# Changing an antibody Fv against an archaeal transcription elongation factor

The target is a transcription elongation factor from Archaea, possibly a single domain of it: MGRKRRKIIKRTPRPFPKVFSCPLCGATAVRVVHEKKSETATVTCGNCNASAEIPWYPAYSEVDVYTKWYDIVTRGEKPVEAGQG

The starting Fv, with heavy chain (HC) and light chain (LC) each numbered sequentially, is: VH: DVQLQESGPSLVKPSQTLSLTCSVTGDSVSKGLWSWIRKFPGNRLEYMGYVLYTGSAKYNPSLKSRISITRDTSKNQYYLDLNSVTTEDTATYYCANGSLSYWGQGTLVTVSA VL: DIVLTQSPATLSVTPGNSVSLSCRASQSVDKFLHWYQQKSHESPRLLIKYASELESGIPSRFRGRGRGTRFRLSINSVETEDFGMYFCQQGFDSPTTFGGGTKLEIK

Modelled complex:
């Protein structure tokens, strides 16, 4: 009985899109969009127009894509050699 | 107090490379990203692409095979090269910061035989 | 690419009157729609970010509204320095695109 939490009233069905901070311009305007069944997600900053396509894997969320992109643009990640990646 | 200023030739012949320089003062091209935009006769604006402070660039797909955007952090400048121009590339060319909040004065480039 | 359609193409107004300019996107751009003014022989000037956020130094007679596909720029009591071109720009999808512009001219 006590294991089940009180009935949580579901929020309205209109979730706000997640918006992340941009390491390039500082604005909180970065969005990640993944179209169903696409092998990539698109990262776009609505302020400075930075944009990239990042590989999408089944276990990924928007945060995972944003983090990968963040690392690419801030650290200049190198391609992984064949057979090591 | 950021200022951007375009420089380069005002007349380019078809098939040549259009080359422009943007000089930046009050900010550093070693940070953020830096853009080129053009305005055609008839007031159509086209975003051409940007270069990151790292030197990586991204281009409008309509220009991908013809465009190069580079930068020189020691001169605090960045550059546009547009290859194989035609008369359809006649436009006013602007440099701008990433947020498009600071623009250069614009330079008209005419492509004519 | 996301197409932005601005209307009317030309808008004639007597100073002191108010106007509203339209920008319609071919698909939703959420709030990532920005407005610029360009006067003759000048570079574009950013007026409004994110559909409704007035840029610093822009007079409060400029107001933006909208979300999704339909956006408006309003100018209350147009002043003589307001005549020129107005462009919308979407920052939602790459490549960023601009509308075809509305020319605001004296009646």
């Amino acid at each position: 009985m006590g294991r089940k939490r009180r009935k949580i009233i579901k929020r309205t069905p209109r979730p706000f899109p997640k918006v992340f901070s941009c390491p390039l311009c500082g604005a909180t305007a970065v969005r990640v969009v993944h179209e169903k069944k696409s092998e990539t997600a698109t990262v776009t900053c609505g302020n400075c127009n930075a944009s990239a396509e990042i590989p999408w894997y089944p276990a990924y969320s928007e945060v995972d894509v944003y983090t990968k992109w963040y690392d690419i643009v801030t650290r200049g990640e190198k391609p992984v050699e064949a057979g090591q990646g | 107090d950021v200022q951007l200023q375009e420089s380069g030739p005002s007349l380019v012949k078809p098939s040549q490379t259009l080359s422009l320089t943007c000089s930046v003062t009050g900010d550093s091209v070693s940070k953020g990203l830096w853009s080129w935009i053009r305005k055609f006769p008839g007031n159509r604006l086209e975003y051409m692409g940007y270069v990151l402070y790292t030197g990586s660039a991204k281009y409008n797909p309509s220009l991908k095979s013809r465009i190069s955007i580079t930068r020189d952090t020691s001169k605090n400048q960045y550059y546009l090269d547009l290859n194989s121009v035609t008369t359809e590339d006649t436009a006013t060319y602007y440099c701008a910061n990433g947020s498009l909040s600071y623009w250069g004065q614009g330079t008209l480039v005419t492509v004519s035989a | 690419d996301i197409v932005l359609t601005q209307s009317p193409a030309t808008l004639s107004v007597t100073p002191g009157n108010s106007v509203s300019l339209s920008c319609r996107a071919s698909q939703s751009v959420d709030k990532f729609l920005h407005w610029y003014q360009q006067k003759s022989h000048e570079s574009p000037r950013l007026l409004i970010k994110y559909a409704s956020e007035l840029e610093s130094g822009i007079p409060s007679r400029f107001r933006g509204r909208g979300r999704g596909t339909r956006f408006r720029l309003s100018i209350n009591s147009v002043e003589t320095e307001d005549f020129g071109m107005y462009f919308c720009q979407q920052g939602f999808d790459s490549p960023t695109t601009f509308g075809g512009g509305t020319k605001l001219e004296i009646k």

Every structure and outcome here is a computer prediction of how the proteins meet, and none has been measured.

## LC Gly91Leu

What happens when LC Gly91, in CDR-L3, becomes leucine? Computed binding drops sharply, so the starting design remains the current lead. The glycine lightly brushes target Arg31, Thr44, Cys45, Gly46 and Asn49, whereas the mutant cannot be placed reliably on the target. The target probably comes too close here to leave room for a branched side chain.

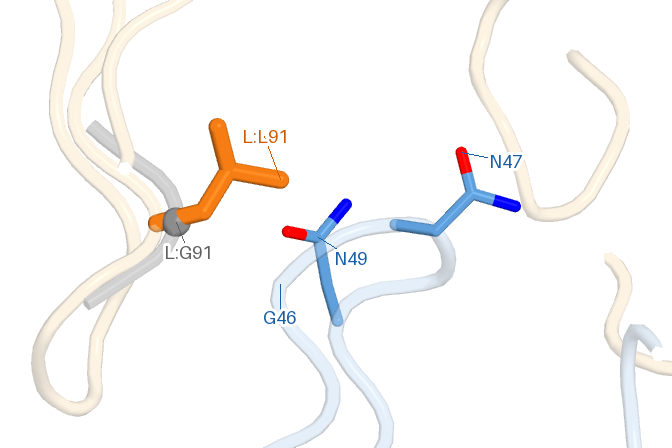
LC Gly91Leu is laid onto the earlier pose near target Gly46, Asn47 and Asn49, with the old residue gray, the new one orange and the target's residues blue. These views use one predicted model apiece and draw its polar contacts as dashes; the discussion ignores those that don't recur across predictions.

## HC Gly98Pro

How does proline fare in place of HC Gly98, in CDR-H3? It is predicted to be highly damaging. The glycine backbone hydrogen-bonds to target Asn49, but with proline the model finds no convincing arrangement of the complex. Proline lacks an amide hydrogen and restricts the backbone, either of which could upset this contact.

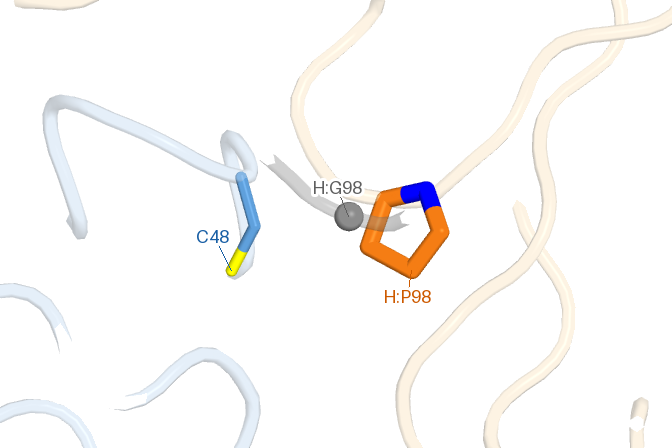
HC Gly98Pro is shown with target Cys48.

## LC Lys49Asn

What does asparagine do at LC Lys49, a framework position? The modelled interface deteriorates severely. Lysine hydrogen-bonds to both the backbone and the side chain of target Asn47, while the mutant's placement is uncertain. Asparagine can form hydrogen bonds too, but it may lack the reach or the charge needed here.

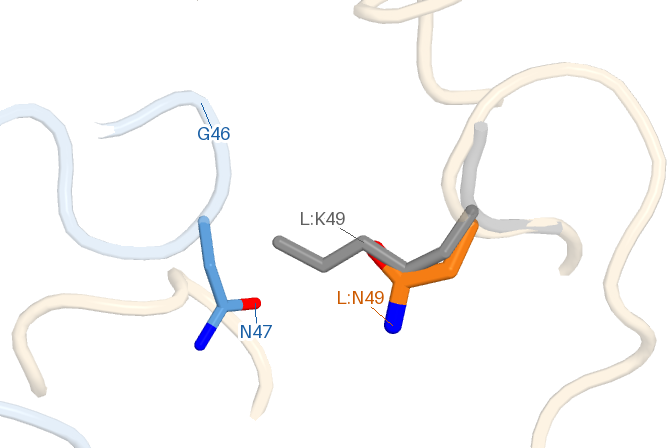
LC Lys49Asn is overlaid on the earlier pose beside target Gly46 and Asn47.

## HC Ser99Met

And if HC Ser99, in CDR-H3, becomes methionine? This mutant ranks far worse than the current lead. Serine rests against target Asn47, and no dependable complex emerges once it is replaced. A long, nonpolar side chain plausibly crowds a spot suited to a small, polar one.

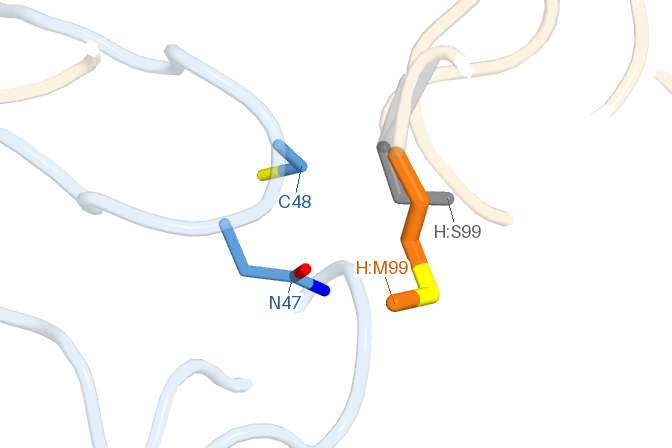
HC Ser99Met is superimposed on the earlier pose with target Asn47 and Cys48.

## HC Tyr50Lys

What follows from exchanging HC Tyr50, in CDR-H2, for lysine? The change is predicted to be very harmful. Tyrosine lies against target Ala50 and hydrogen-bonds to the backbone of target Ser51, whereas the lysine mutant has no clear binding position. A flexible, charged chain is probably a poor substitute for a rigid ring that supplies a nonpolar face and holds a hydroxyl in place.

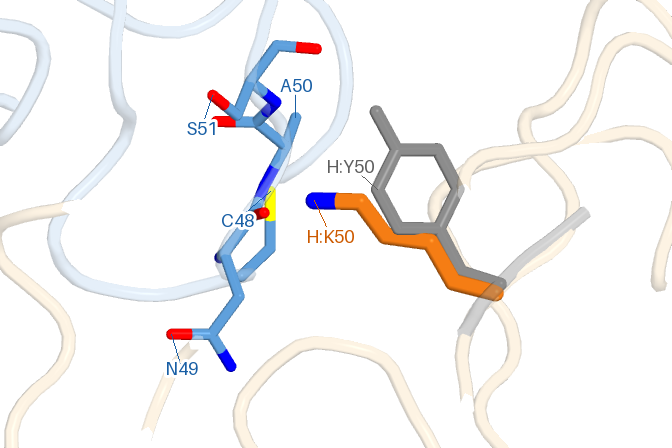
HC Tyr50Lys is laid onto the earlier pose by target Cys48, Asn49, Ala50 and Ser51.

## LC Lys49Leu

Returning to LC Lys49, what does leucine bring? Computed binding falls steeply, and the starting design stays in front. Leucine's side chain cannot reproduce lysine's hydrogen bonds to target Asn47, and the model is again unsure where the Fv sits. With both a polar and a nonpolar replacement faring badly, the likely requirement is a long side chain ending in a charged donor.

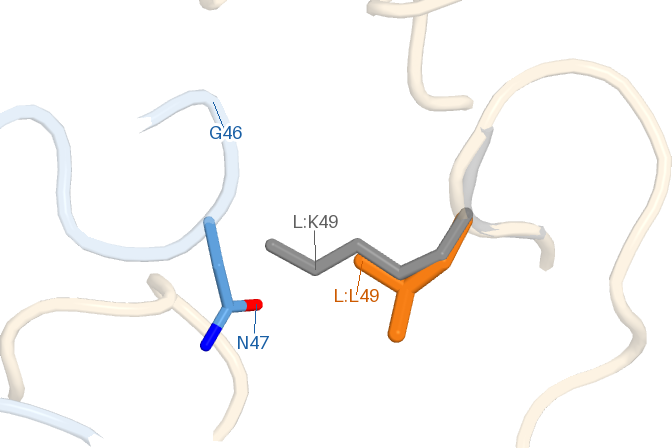
LC Lys49Leu is overlaid on the earlier pose near target Gly46 and Asn47.

## HC Thr54Phe

What comes of putting phenylalanine at HC Thr54, in CDR-H2? The modelled interface improves, and this mutant becomes the current lead. Threonine has no lasting contact with the target, but the ring settles against target Val73, at the end of a helix, and Gly76 and Glu77 in the following loop. Neighbouring HC Tyr53 also gains a hydrogen bond to the backbone of target Thr74. The larger side chain seems to reach surface that was going unused.

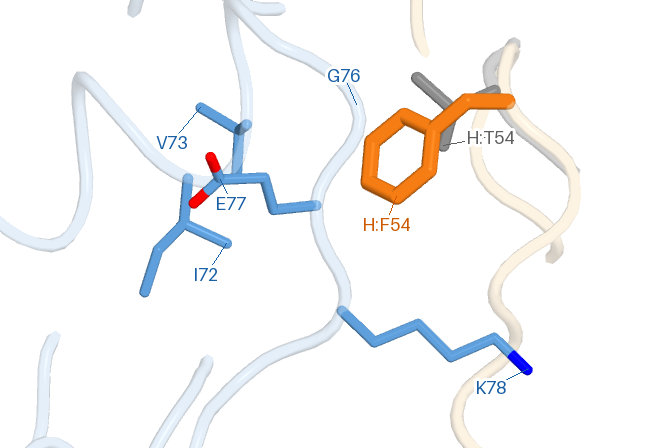
HC Thr54Phe appears with target Ile72, Val73, Gly76, Glu77 and Lys78.

## LC Phe92Tyr

Does it matter if LC Phe92, in CDR-L3, becomes tyrosine? The change is predicted to be harmless but no help, so it is not kept. Both residues lean on target Arg31 and hydrogen-bond to it through their own backbone. The shared ring apparently does the side chain's work, with the hydroxyl adding little.

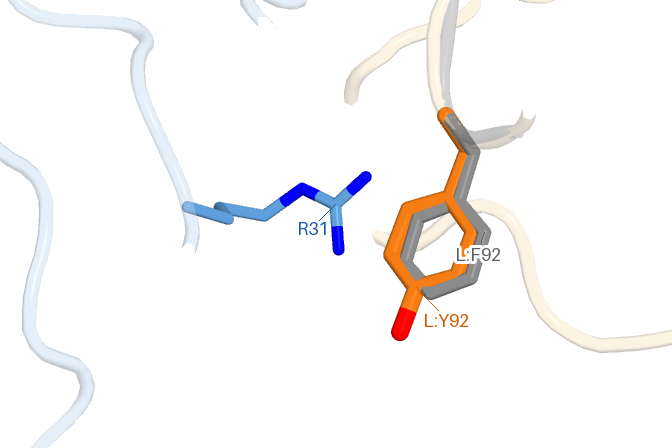
LC Phe92Tyr is shown beside target Arg31.

## LC Tyr50Trp

How does tryptophan compare with LC Tyr50, in CDR-L2? It ranks worse, and the current lead stands. Tyrosine contacts target Ala29, and tryptophan keeps that contact while spreading onto target Ala27 and Asn47. The wider footprint does not explain the decline, though the bulkier ring may fit awkwardly beside the target's loop.

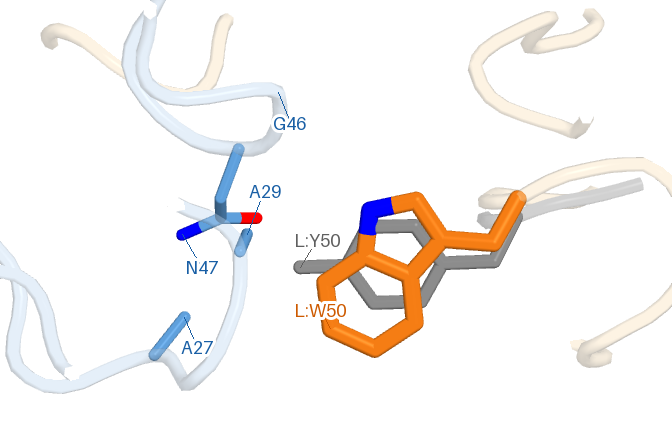
LC Tyr50Trp is drawn with target Ala27, Ala29, Gly46 and Asn47.

## HC Leu33Ile

What if HC Leu33, in CDR-H1, is swapped for its isomer, isoleucine? Computed binding is essentially unchanged, and leucine stays. Either side chain nestles against target Cys48 and Ala50, suggesting that this patch accepts a nonpolar group of that size wherever it branches.

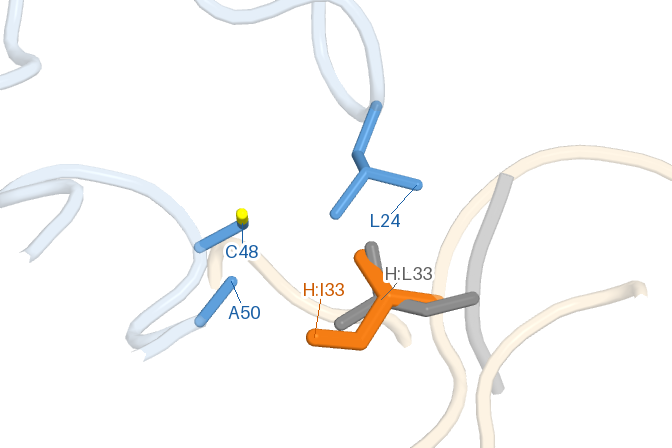
HC Leu33Ile is shown among target Leu24, Cys48 and Ala50.

## HC Leu33Gly

And with glycine at the same position? The modelled interface deteriorates drastically. No side chain remains to cover target Cys48 and Ala50, and the predicted complex becomes unreliable. Read alongside isoleucine, this suggests that nonpolar bulk is what counts, although glycine may also loosen the CDR itself.

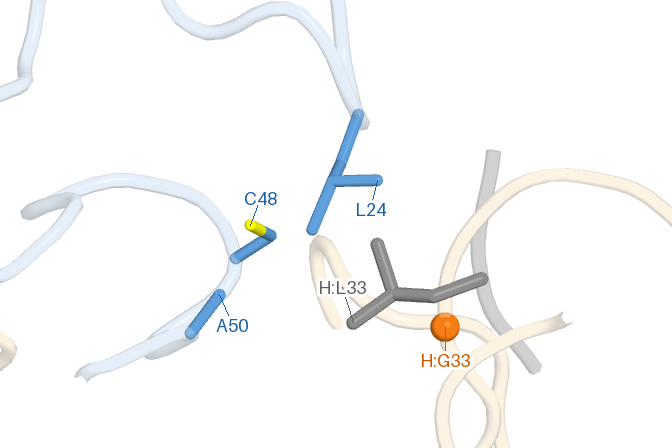
HC Leu33Gly is shown with target Leu24, Cys48 and Ala50.

## HC Gly98Ser

What effect does serine have at HC Gly98? It is predicted to be harmful, though less so than proline. Glycine's backbone hydrogen bond to target Asn49 disappears, and serine only grazes target Cys25, Asn47 and Cys48. Both replacements add atoms and narrow the backbone's options, so the position probably depends on glycine's small size or flexibility.

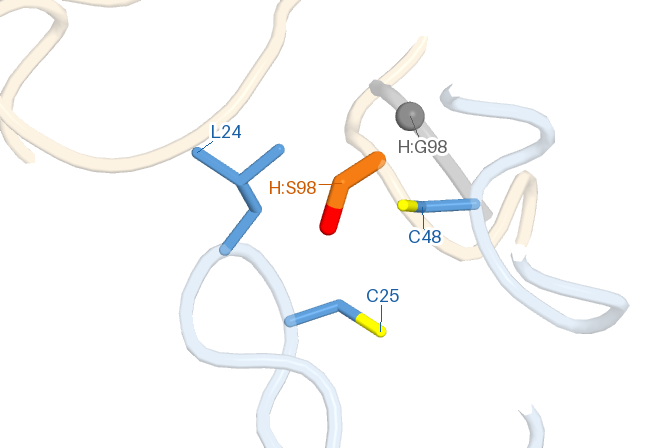
HC Gly98Ser appears with target Leu24, Cys25 and Cys48.

## LC Phe92Ile

Where does isoleucine at LC Phe92 leave the design? Computed binding goes down, and phenylalanine is retained. Isoleucine still touches target Arg31 but loses the backbone hydrogen bond to it. Elsewhere, LC Tyr50 picks up a contact with target Asn47, while HC Lys58 loses its bond to the backbone of target Ser51. Since tyrosine is tolerated, a flat ring against the arginine may help seat the whole Fv.

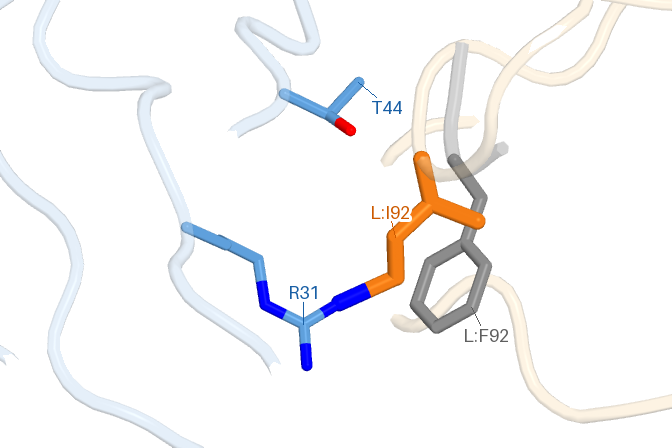
LC Phe92Ile is drawn with target Arg31 and Thr44.

## HC Lys31Arg

What about arginine for HC Lys31, in CDR-H1? The mutant ranks about level with the current lead and is not adopted. Neither side chain engages the target consistently, so exchanging one positive charge for another presumably gives the interface little to respond to.

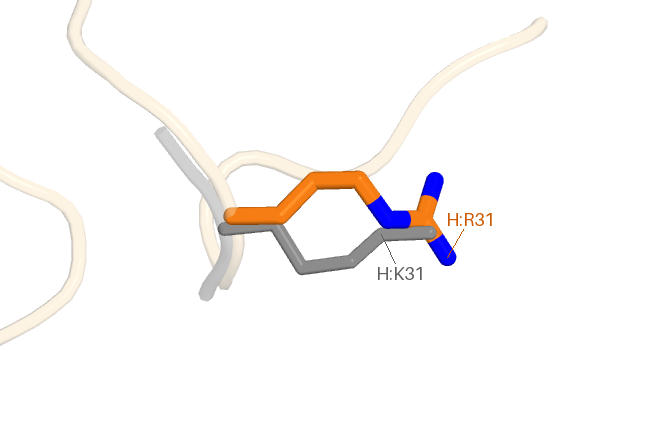
HC Lys31Arg is shown with no target residue near enough to be drawn.

## LC Tyr50Leu

How does the design respond to leucine at LC Tyr50? The change is predicted to be advantageous and joins HC Thr54Phe in the current lead. Tyrosine's contact with target Ala29 is lost, and leucine merely skims target Gly46, so the contacts alone do not account for the gain. Given the tryptophan result, removing a bulky ring may let the surrounding residues settle more comfortably.

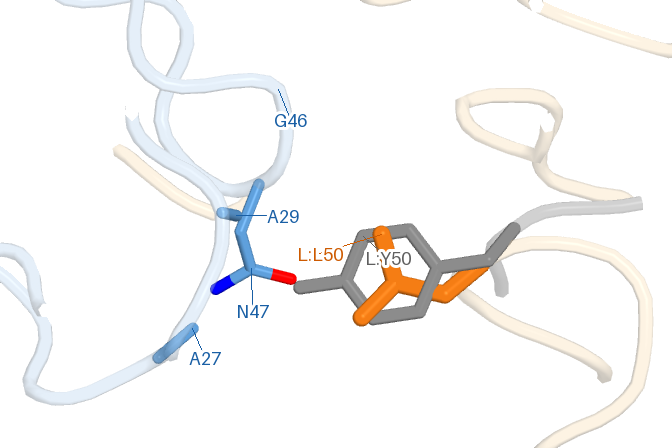
LC Tyr50Leu is shown with target Ala27, Ala29, Gly46 and Asn47.

## HC Tyr53Trp

What happens when HC Tyr53, in CDR-H2, becomes tryptophan? Computed binding goes up, and the change is carried into the current lead. Tyrosine touches target Leu24 and Gly76 and hydrogen-bonds to the backbone of target Val73, Thr74 and Gly76. Tryptophan keeps only the Val73 bond and leaves Leu24, lying instead across target Thr74, Arg75 and Gly76. Covering the helix end with a broader ring seems to outweigh the lost bonds.

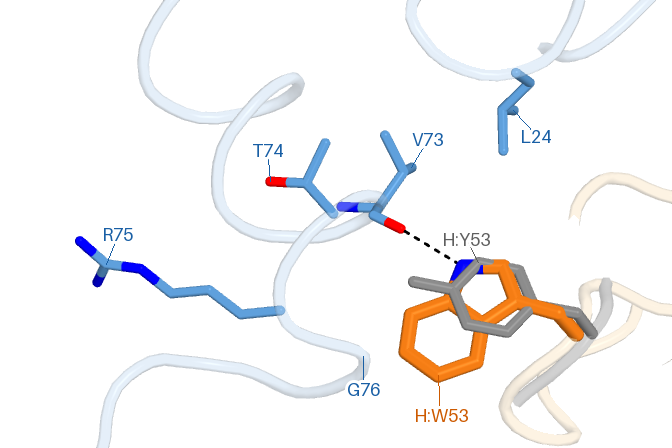
HC Tyr53Trp appears with target Leu24, Val73, Thr74, Arg75 and Gly76.

## LC Leu50Thr

What does threonine do in place of LC Leu50? The mutant ranks worse, so leucine stays. In the current lead, leucine brushes target Gly46 and Asn47, whereas threonine makes no persistent contact. With leucine ahead of both aromatic residues and this smaller, polar one, a medium-sized nonpolar side chain appears to fit best.

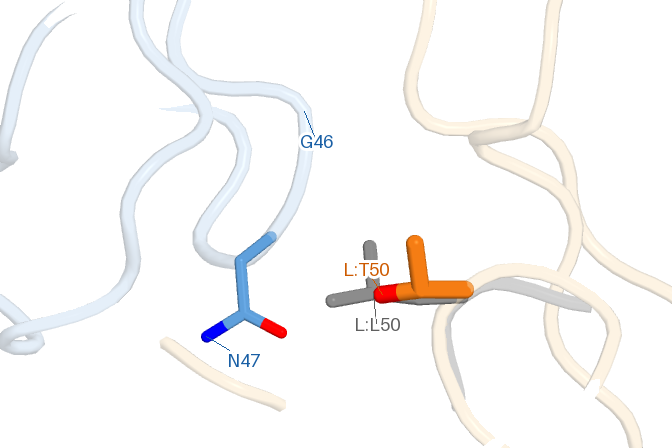
LC Leu50Thr is drawn beside target Gly46 and Asn47.

## What this target wants from a binder

The best design overall carries HC Tyr53Trp/Thr54Phe and LC Tyr50Leu. It ranks far better than the start, and its interface is modelled with confidence.

Its sequence is: VH: DVQLQESGPSLVKPSQTLSLTCSVTGDSVSKGLWSWIRKFPGNRLEYMGYVLWFGSAKYNPSLKSRISITRDTSKNQYYLDLNSVTTEDTATYYCANGSLSYWGQGTLVTVSA VL: DIVLTQSPATLSVTPGNSVSLSCRASQSVDKFLHWYQQKSHESPRLLIKLASELESGIPSRFRGRGRGTRFRLSINSVETEDFGMYFCQQGFDSPTTFGGGTKLEIK

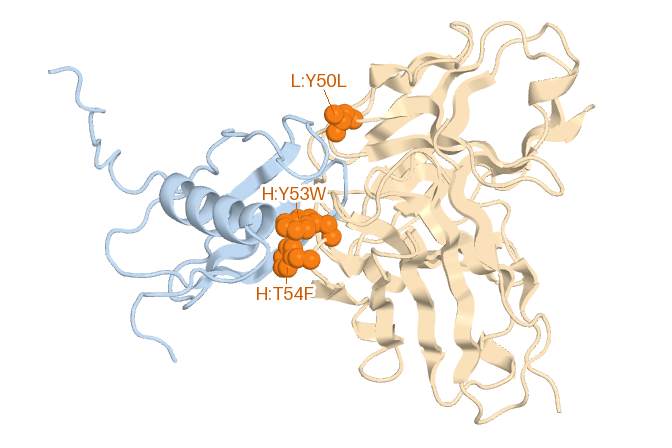
The whole final complex is shown with the target pale blue, the binder pale orange and the side chains that differ from the start as orange spheres.

The predictions favor large aromatic residues at the end of the target's helix, where HC Trp53 covers Thr74 to Gly76 and HC Phe54 meets Ile72, Val73 and Gly76. They also favor leucine or isoleucine at HC position 33 over target Cys48 and Ala50, HC Tyr50 against target Ala50 and Ser51, and phenylalanine or tyrosine at LC position 92 against target Arg31.

The remaining contacts come from positions never varied. HC Leu52 meets target Leu24, HC Lys58 bonds to target Ser51, LC His34 bonds to the backbone of target Gly46, and LC Thr96 touches target Asn49. LC Phe32 spans target Ala29, Arg31 and Gly46.

Around the target's loop from Gly46 to Cys48, the predictions favor keeping LC Gly91, HC Gly98 and HC Ser99 small, retaining LC Lys49, and using leucine at LC position 50. None of these is a prominent contact in the final model, yet each ranks above its tested alternatives. The changes to avoid, by these predictions, are adding bulk beside that loop, shortening LC Lys49, stripping the side chain from HC Leu33, and giving up the rings of HC Tyr50 or LC Phe92.